Interviewer: The target is a bacterial ribbon-helix-helix protein of the CopG family: MNTVSVRLSAEELKKIRALSKQEGKGKSTVVRELIREGFIYKSLQAYREGRRSIGTLAQDLGISISATIDLLANFGIEAPVTYDDYLESVETLQRLK

The starting binder is a nanobody, numbered sequentially along its chain: QVQLQESGGGLVQAGGSLRLSCAASGRISSILVSGWYRQAPGKERELVATIRSFGGTNYADSVRGRFTIARDNAKNTVYLQMNSLNPEDTAVYYCNAFIFEEGSDPLSSYWGQGTQVTVSS

The two are predicted to dock like this:
Amino acid sequence: MNTVSVRLSAEELKKIRALSKQEGKGKSTVVRELIREGFIYKSLQAYREGRRSIGTLAQDLGISISATIDLLANFGIEAPVTYDDYLESVETLQRLK
Amino acid sequence: QVQLQESGGGLVQAGGSLRLSCAASGRISSILVSGWYRQAPGKERELVATIRSFGGTNYADSVRGRFTIARDNAKNTVYLQMNSLNPEDTAVYYCNAFIFEEGSDPLSSYWGQGTQVTVSS
Repeated sequence: MNTVSVRLSAEELKKIRALSKQEGKGKSTVVRELIREGFIYKSLQAYREGRRSIGTLAQDLGISISATIDLLANFGIEAPVTYDDYLESVETLQRLK
Repeated sequence: QVQLQESGGGLVQAGGSLRLSCAASGRISSILVSGWYRQAPGKERELVATIRSFGGTNYADSVRGRFTIARDNAKNTVYLQMNSLNPEDTAVYYCNAFIFEEGSDPLSSYWGQGTQVTVSS
């Protein structure tokens, strides 16, 4: 485990302390969870903005395509692709080769 | 390994209320997001409500204002309070959660086996 020092605003620290109390977790635990979830969120945003395919998103997240579709739905991100729609699009792309 | 167990389903009169619970057990570091889905006979499964680790919620339009999702982090349990139920709410309700397991395990997705909700007219 390595240490990185960052400066936090008074407002950022206030939010971390509030989450620590609300969740019953140490402040360092809250910070690590926020960082981990921030990486998830940035990956989902890349997909929403068209910078990542659903396949690349699944690979980046380390979960199945089917689970990725469910995760997008859980975050309210519009993803009209079902797993069946994904399979159809892969077959369509292979035919266009 | 993580398991999700739903409870609280059953038969209720139109206009009534039910509270569903989804308890997560096993080796859990944190829960990123949990949600309730439902599937009526002959229909596709649809999202009902979700709650993120730090409280953000989302609801399907058909249930907004009637259903409330909440989480008790100490118990790793998510609740769905369903008020003003009507027969169109009849479905099997499924719990889903995206979980970081203990250790260095990556994100994983889990589903419960479902609980039947039946709303009589």

Where do they meet?

Designer: Mostly on the target's helices. All structures and binding effects here are computed, not measured. In the binder's CDR1 loop, L32 lies against target E37, I40 and F75. In CDR2, F54 reaches target L19, L34 and E37, and in CDR3, F98 and F100 cover further helical surface. Binder Y37, T50 and N96 hydrogen-bond to target N74.

Interviewer: Binder D105, in CDR3, has no stable target contact. Suppose D105P were present. Would the nanobody become a poorer binder?

Designer: No, it is predicted to be a better one, so the mutation stays. Proline makes no stable contact either, so contacts don't explain the gain. It may stiffen the loop.

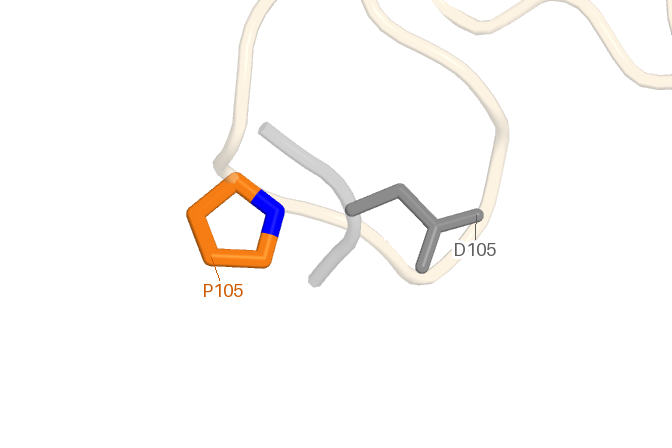
D105P, with the old side chain gray and the new one orange; target residues, blue in other close-ups, are too distant to appear. The close-ups each come from a single predicted structure, whose polar contacts are dashed; some don't hold up in repeat predictions, and the text doesn't count them.

Interviewer: Binder F100 rests on target R36 and I40. With F100E, does the binder become less sticky?

Designer: Yes, less sticky in the prediction. Glutamate forms a salt bridge with R36 but leaves I40, and binder L107 loses target I63. The charge pair apparently cannot replace the ring's packing.

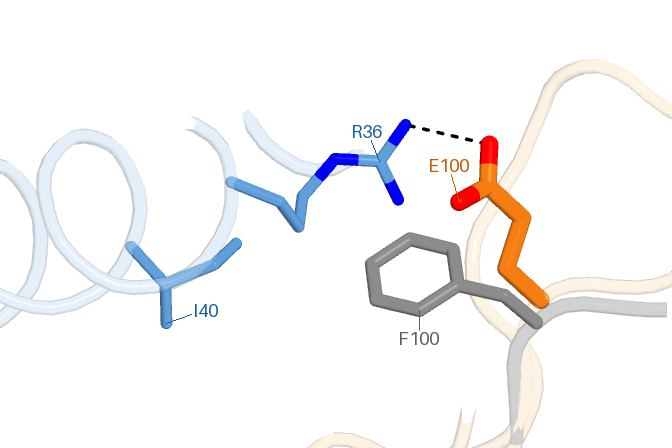
F100E beside target R36 and I40.

Interviewer: Binder S29, in CDR1, grazes target K25, E33 and R36, while F98 covers target I63, A67, D70 and L71. Assume S29G+F98A were introduced. Is binding predicted to drop?

Designer: Yes, it is predicted to drop. The binder docks differently, with G29 making no lasting contact and A98 just brushing target Q22. Losing the aromatic anchor is a plausible cause, but this candidate doesn't separate the mutations.

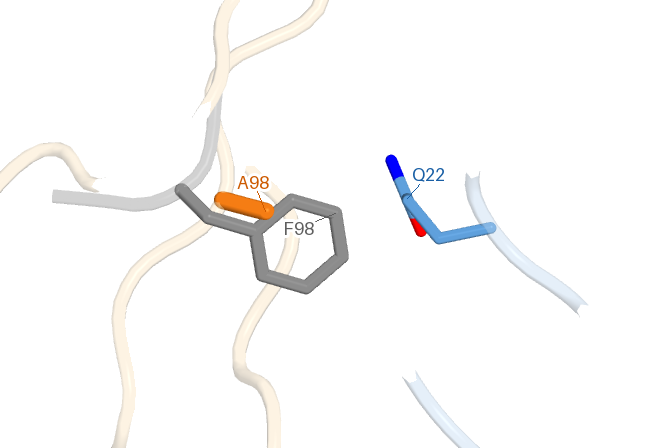
F98A near target Q22, with the old binder laid onto the new pose.

Interviewer: Binder F54 sits against target L19 and L34. Is it true that F54W would leave binding unaffected?

Designer: Yes, predicted binding is essentially unaffected, and F54 stays. Tryptophan only skims target E37, and the contacts don't explain why leaving the leucines costs so little.

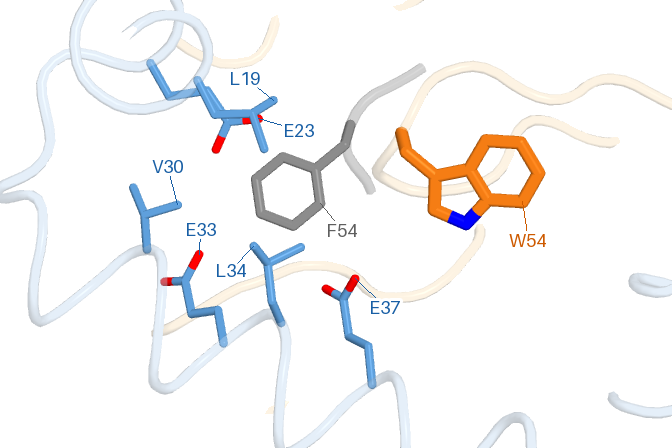
F54W among target L19, L34, E37 and their neighbours.

Interviewer: Binder L107, in CDR3, leans on target I63. Would L107F make a poorer binder?

Designer: Yes, a far poorer one by prediction. The candidate cannot be placed reliably on the target, so its contacts are unknown. The rigid ring may be too bulky for this spot.

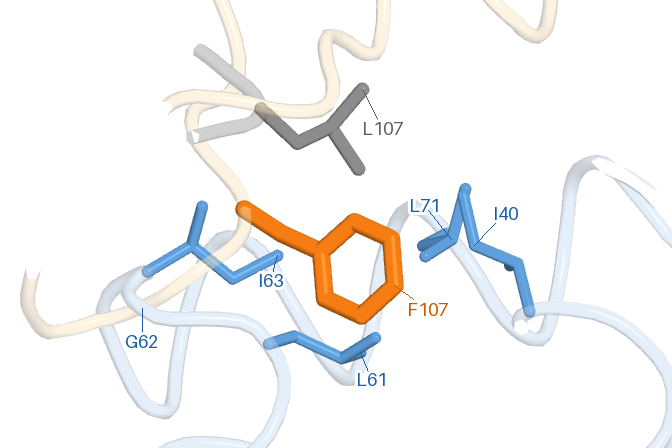
L107F laid onto the earlier pose, near target I40, L61, I63 and L71.

Interviewer: Next door, binder S108 makes no lasting contact. With S108H, does the binder become less sticky?

Designer: No, it is predicted to become stickier, and S108H joins D105P. Histidine has no stable contact itself, but binder P105 now meets target G62, suggesting an indirect effect through loop shape.

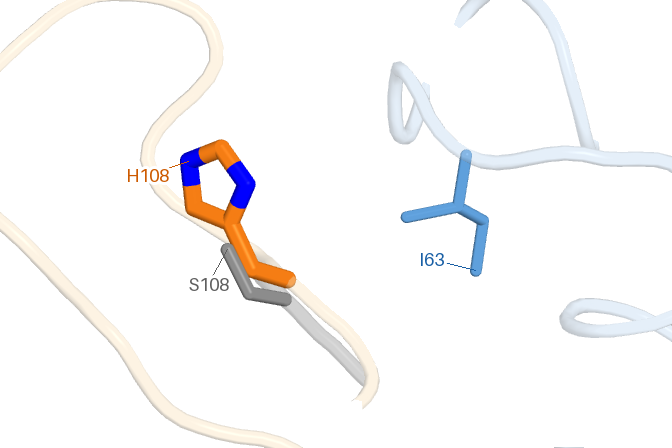
S108H near target I63.

Interviewer: Binder T50, in CDR2, touches target N74 and hydrogen-bonds to its backbone, while L107 contacts target I63. Assume T50V+L107I were introduced. Is binding predicted to drop?

Designer: Yes, the prediction is a drop. Valine still touches N74 but lacks the hydroxyl for that bond, which binder R52 takes up. I107 only grazes target L61 and I63, and binder P105 leaves target G62. Either mutation could be responsible.

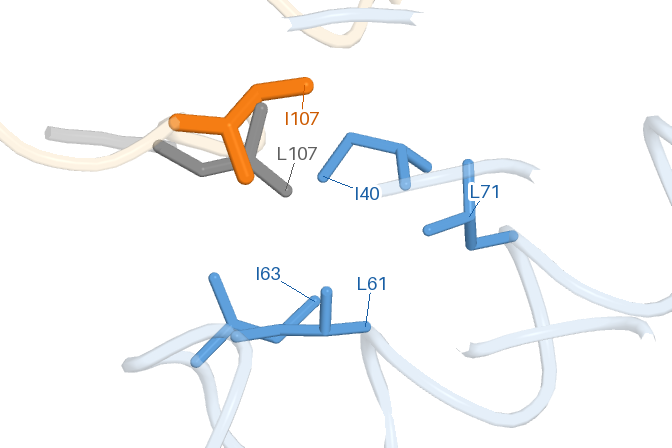
L107I among target I40, L61, I63 and L71.

Interviewer: In CDR1, S30 touches target E33, and L32 touches target E37, I40 and F75. Is it true that S30T+L32Y would leave binding unaffected?

Designer: No, predicted binding falls sharply. T30 hydrogen-bonds to E33 and Y32 adds target L71, though binder P105 loses target G62. These contacts hardly explain so large a loss. Tyrosine might crowd the site, but its effect isn't isolated.

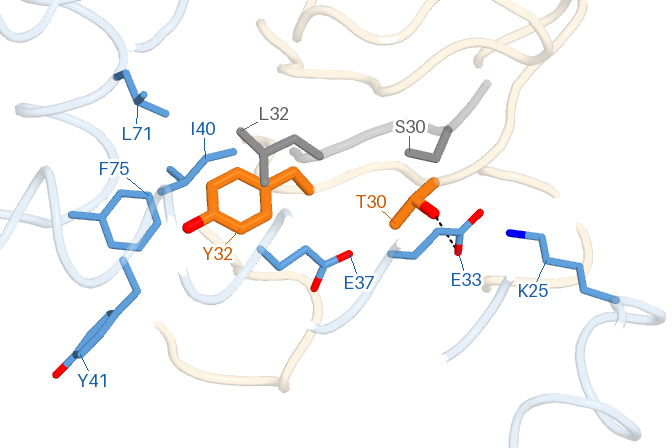
S30T+L32Y with target E33, E37, I40, L71 and F75.

Interviewer: Binder N58, in CDR2, has no steady partner on the target. Suppose N58R were present. Would the binder be poorer?

Designer: No, it is expected to be about as good as before, and N58 stays. Arginine reaches target F75 and G76, but restraining a long, flexible side chain may offset that packing.

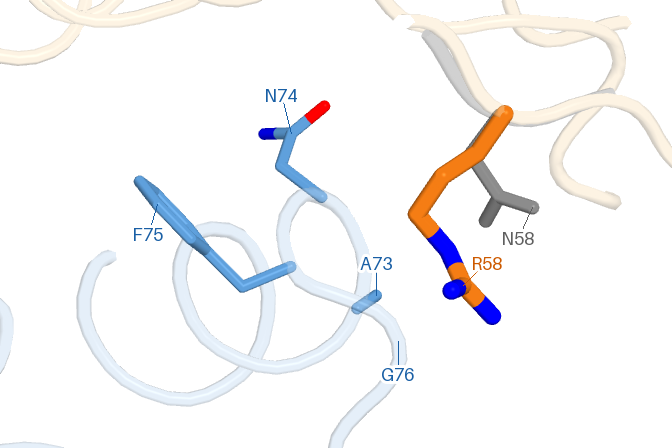
N58R near target A73, N74, F75 and G76.

Interviewer: Binder S29 brushes target E33 and R36, and R52, in CDR2, lies on target F75. With S29L+R52Y, does the binder become less sticky?

Designer: No, it is modelled as stickier, and both mutations carry forward. L29 lightly touches target K25, E33 and R36. Y52 rests on target N74 and F75 and takes over binder T50's bond to the N74 backbone. Binder F54 shifts from target L19 and L34 to Y41. An aromatic ring plausibly suits F75, but the credit belongs to the pair.

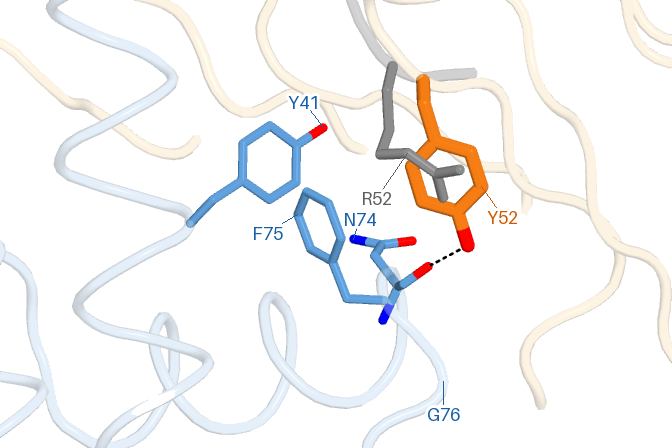
R52Y beside target Y41, N74, F75 and G76.

Interviewer: Binder L29 has only those light contacts, and N58 has no stable ones. Assume L29S+N58R were introduced. Is binding predicted to drop?

Designer: Yes, it is predicted to fall below the best design so far. S29 hydrogen-bonds to target K25 and R36, and R58 touches target G76, but binder L32 and P105 lose target F75 and G62, respectively. Since N58R alone is neutral in the earlier design, losing leucine is the likelier cause.

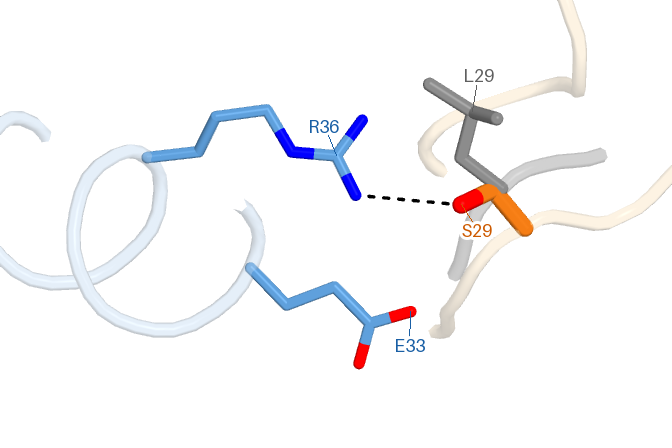
L29S near target E33 and R36.

Interviewer: Binder P105 sits against target G62. Is it true that the reversal, P105D, would leave binding unaffected?

Designer: No, computed binding drops, so proline stays. Aspartate gives up G62 and merely skims target R36, which fits the idea that proline holds CDR3 in a useful shape.

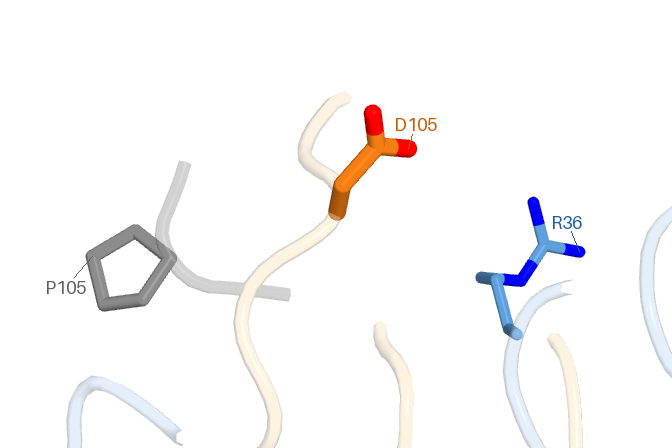
P105D near target R36, with the old binder laid onto the new pose.

Interviewer: Binder S34, in CDR1, has no lasting contact, and S109, in CDR3, grazes target A67. Would S34T+S109A make a poorer binder?

Designer: No, a better one is predicted, and both are kept. T34 still lacks a stable contact and A109 still grazes A67, so the contacts offer no explanation. Either mutation might help the binder's own packing.

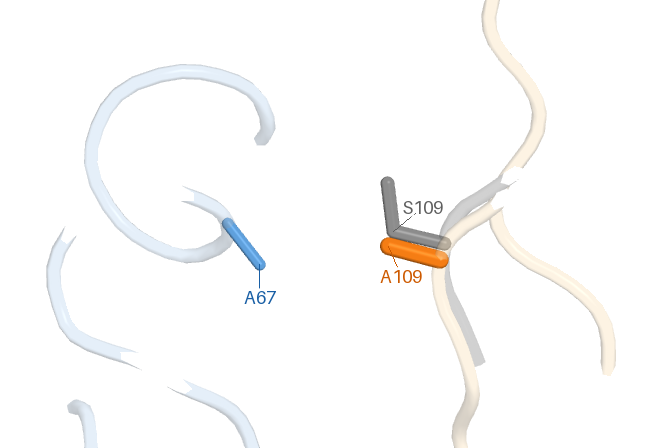
S109A beside target A67.

Interviewer: Binder L107 now lightly touches target I40, L61, G62, I63 and L71. With L107I alone, does the binder become less sticky?

Designer: No, it is predicted to be about equally sticky, and leucine stays. Isoleucine settles against I40, so a similarly sized aliphatic side chain seems acceptable. That points toward T50V in the earlier paired loss, although the surrounding design has changed.

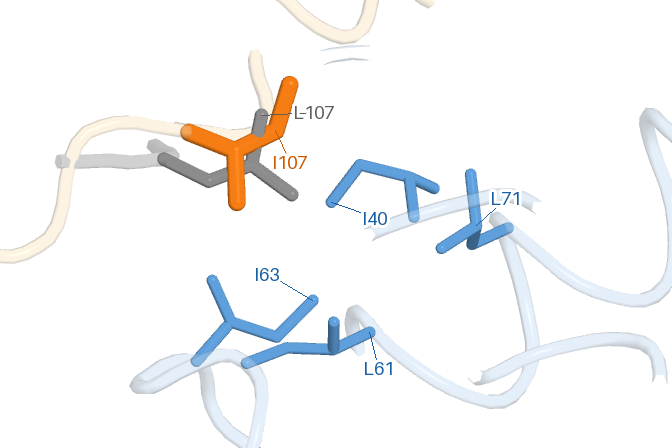
L107I with target I40, L61, I63 and L71.

Interviewer: Binder G35, in CDR1, just reaches target N74. Assume G35K were introduced. Is binding predicted to drop?

Designer: Yes, it is predicted to drop steeply, and no reliable bound arrangement emerges. There is probably no room for a long, charged side chain where the binder closes around N74.

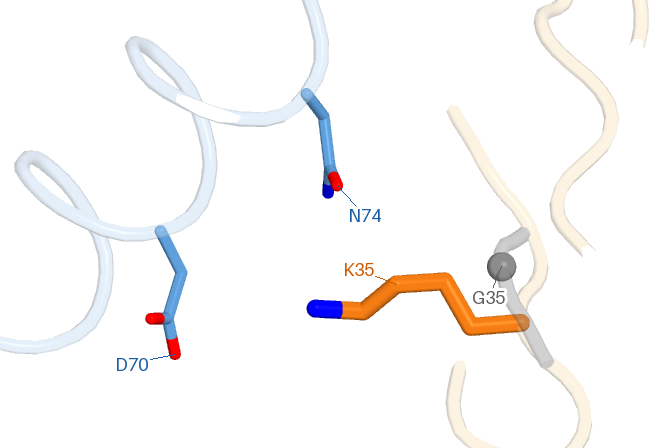
G35K near target D70 and N74.

Interviewer: Binder F100 still covers target R36 and I40. Is it true that F100D would leave binding unaffected?

Designer: No, modelled binding drops. Like glutamate, aspartate forms a salt bridge with R36 and abandons I40. New contacts appear elsewhere with target K25 and Y41, while binder S30 loses its packing against target E33. Lost hydrophobic coverage again seems the likely cost.

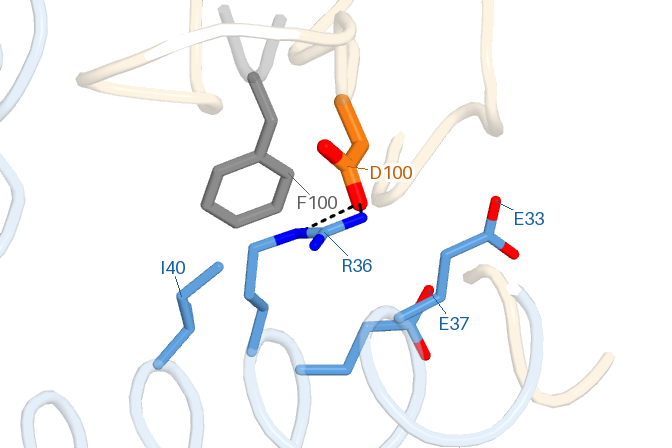
F100D among target E33, R36, E37 and I40.

Interviewer: Suppose F100V replaced that same ring on target R36 and I40. Would the binder be poorer?

Designer: Yes, poorer in the prediction. Valine keeps R36 but misses I40, although binder L107 now presses on target I40 and I63. Taken with the acidic candidates, this suggests the position needs reach as well as hydrophobicity.

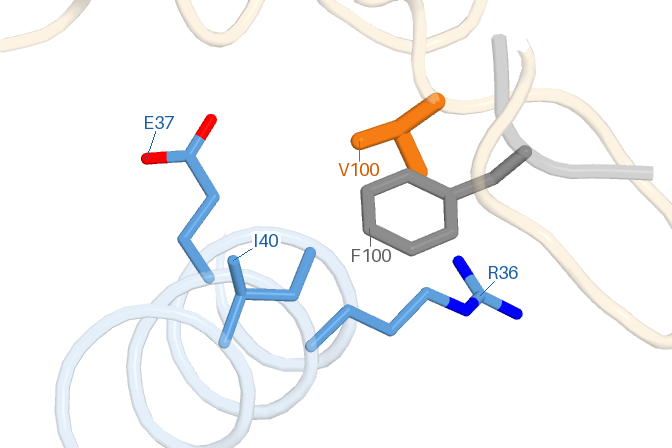
F100V beside target R36, E37 and I40.

Interviewer: In the best design so far, binder L29 rests on target R36. With L29M, does the binder become less sticky?

Designer: No, it is expected to be about as sticky, and leucine stays. M29 makes a backbone hydrogen bond with target K25, and binder L107 gains packing on target I63. Position 29 seems to tolerate either hydrophobic side chain.

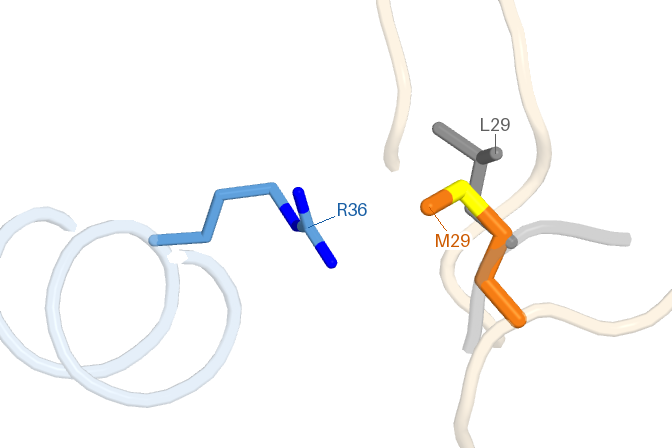
L29M beside target R36.

Interviewer: Which design comes out best overall?

Designer: The one carrying S29L+S34T+R52Y+D105P+S108H+S109A. Its interface is confidently modelled, and it is predicted to bind far better than the start: QVQLQESGGGLVQAGGSLRLSCAASGRILSILVTGWYRQAPGKERELVATIYSFGGTNYADSVRGRFTIARDNAKNTVYLQMNSLNPEDTAVYYCNAFIFEEGSPPLHAYWGQGTQVTVSS

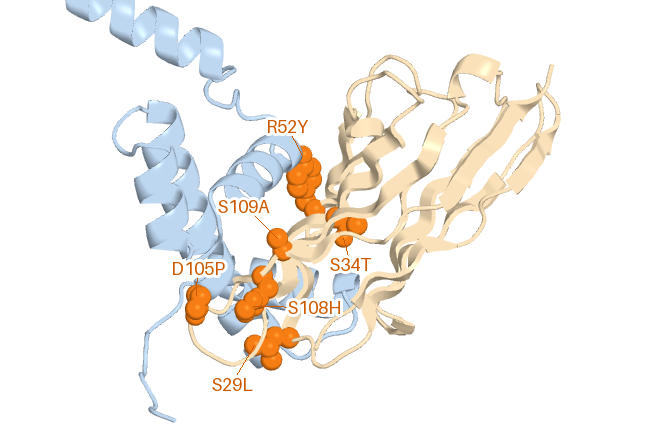
The final complex, with the target pale blue, the binder pale orange and the side chains that differ from the start as orange spheres.

Interviewer: What does this target want from a binder?

Designer: The predictions favor hydrophobic and aromatic coverage of its helices. Binder L32 and F100 share target I40, binder F98 covers target A67, D70 and L71, and binder Y52 meets target F75. Binder F54 lies on target L19 and L34 in the final model. Polar contacts complete the interface: binder Y37, Y52 and N96 hydrogen-bond to target N74, while binder S53, R71 and W111 engage target E37, E23 and D70, respectively.

On the binder, they favor phenylalanine at 100, proline at 105, histidine at 108, leucine or isoleucine at 107, leucine or methionine at 29, and either phenylalanine or tryptophan at 54. Y52, T34 and A109 are supported only as members of pairs.

They argue against lysine at 35, phenylalanine at 107, and acidic or small side chains at 100, as well as S30T+L32Y, S29G+F98A and T50V+L107I. An added salt bridge or hydrogen bond need not improve predicted binding here, particularly when packing is lost along the way.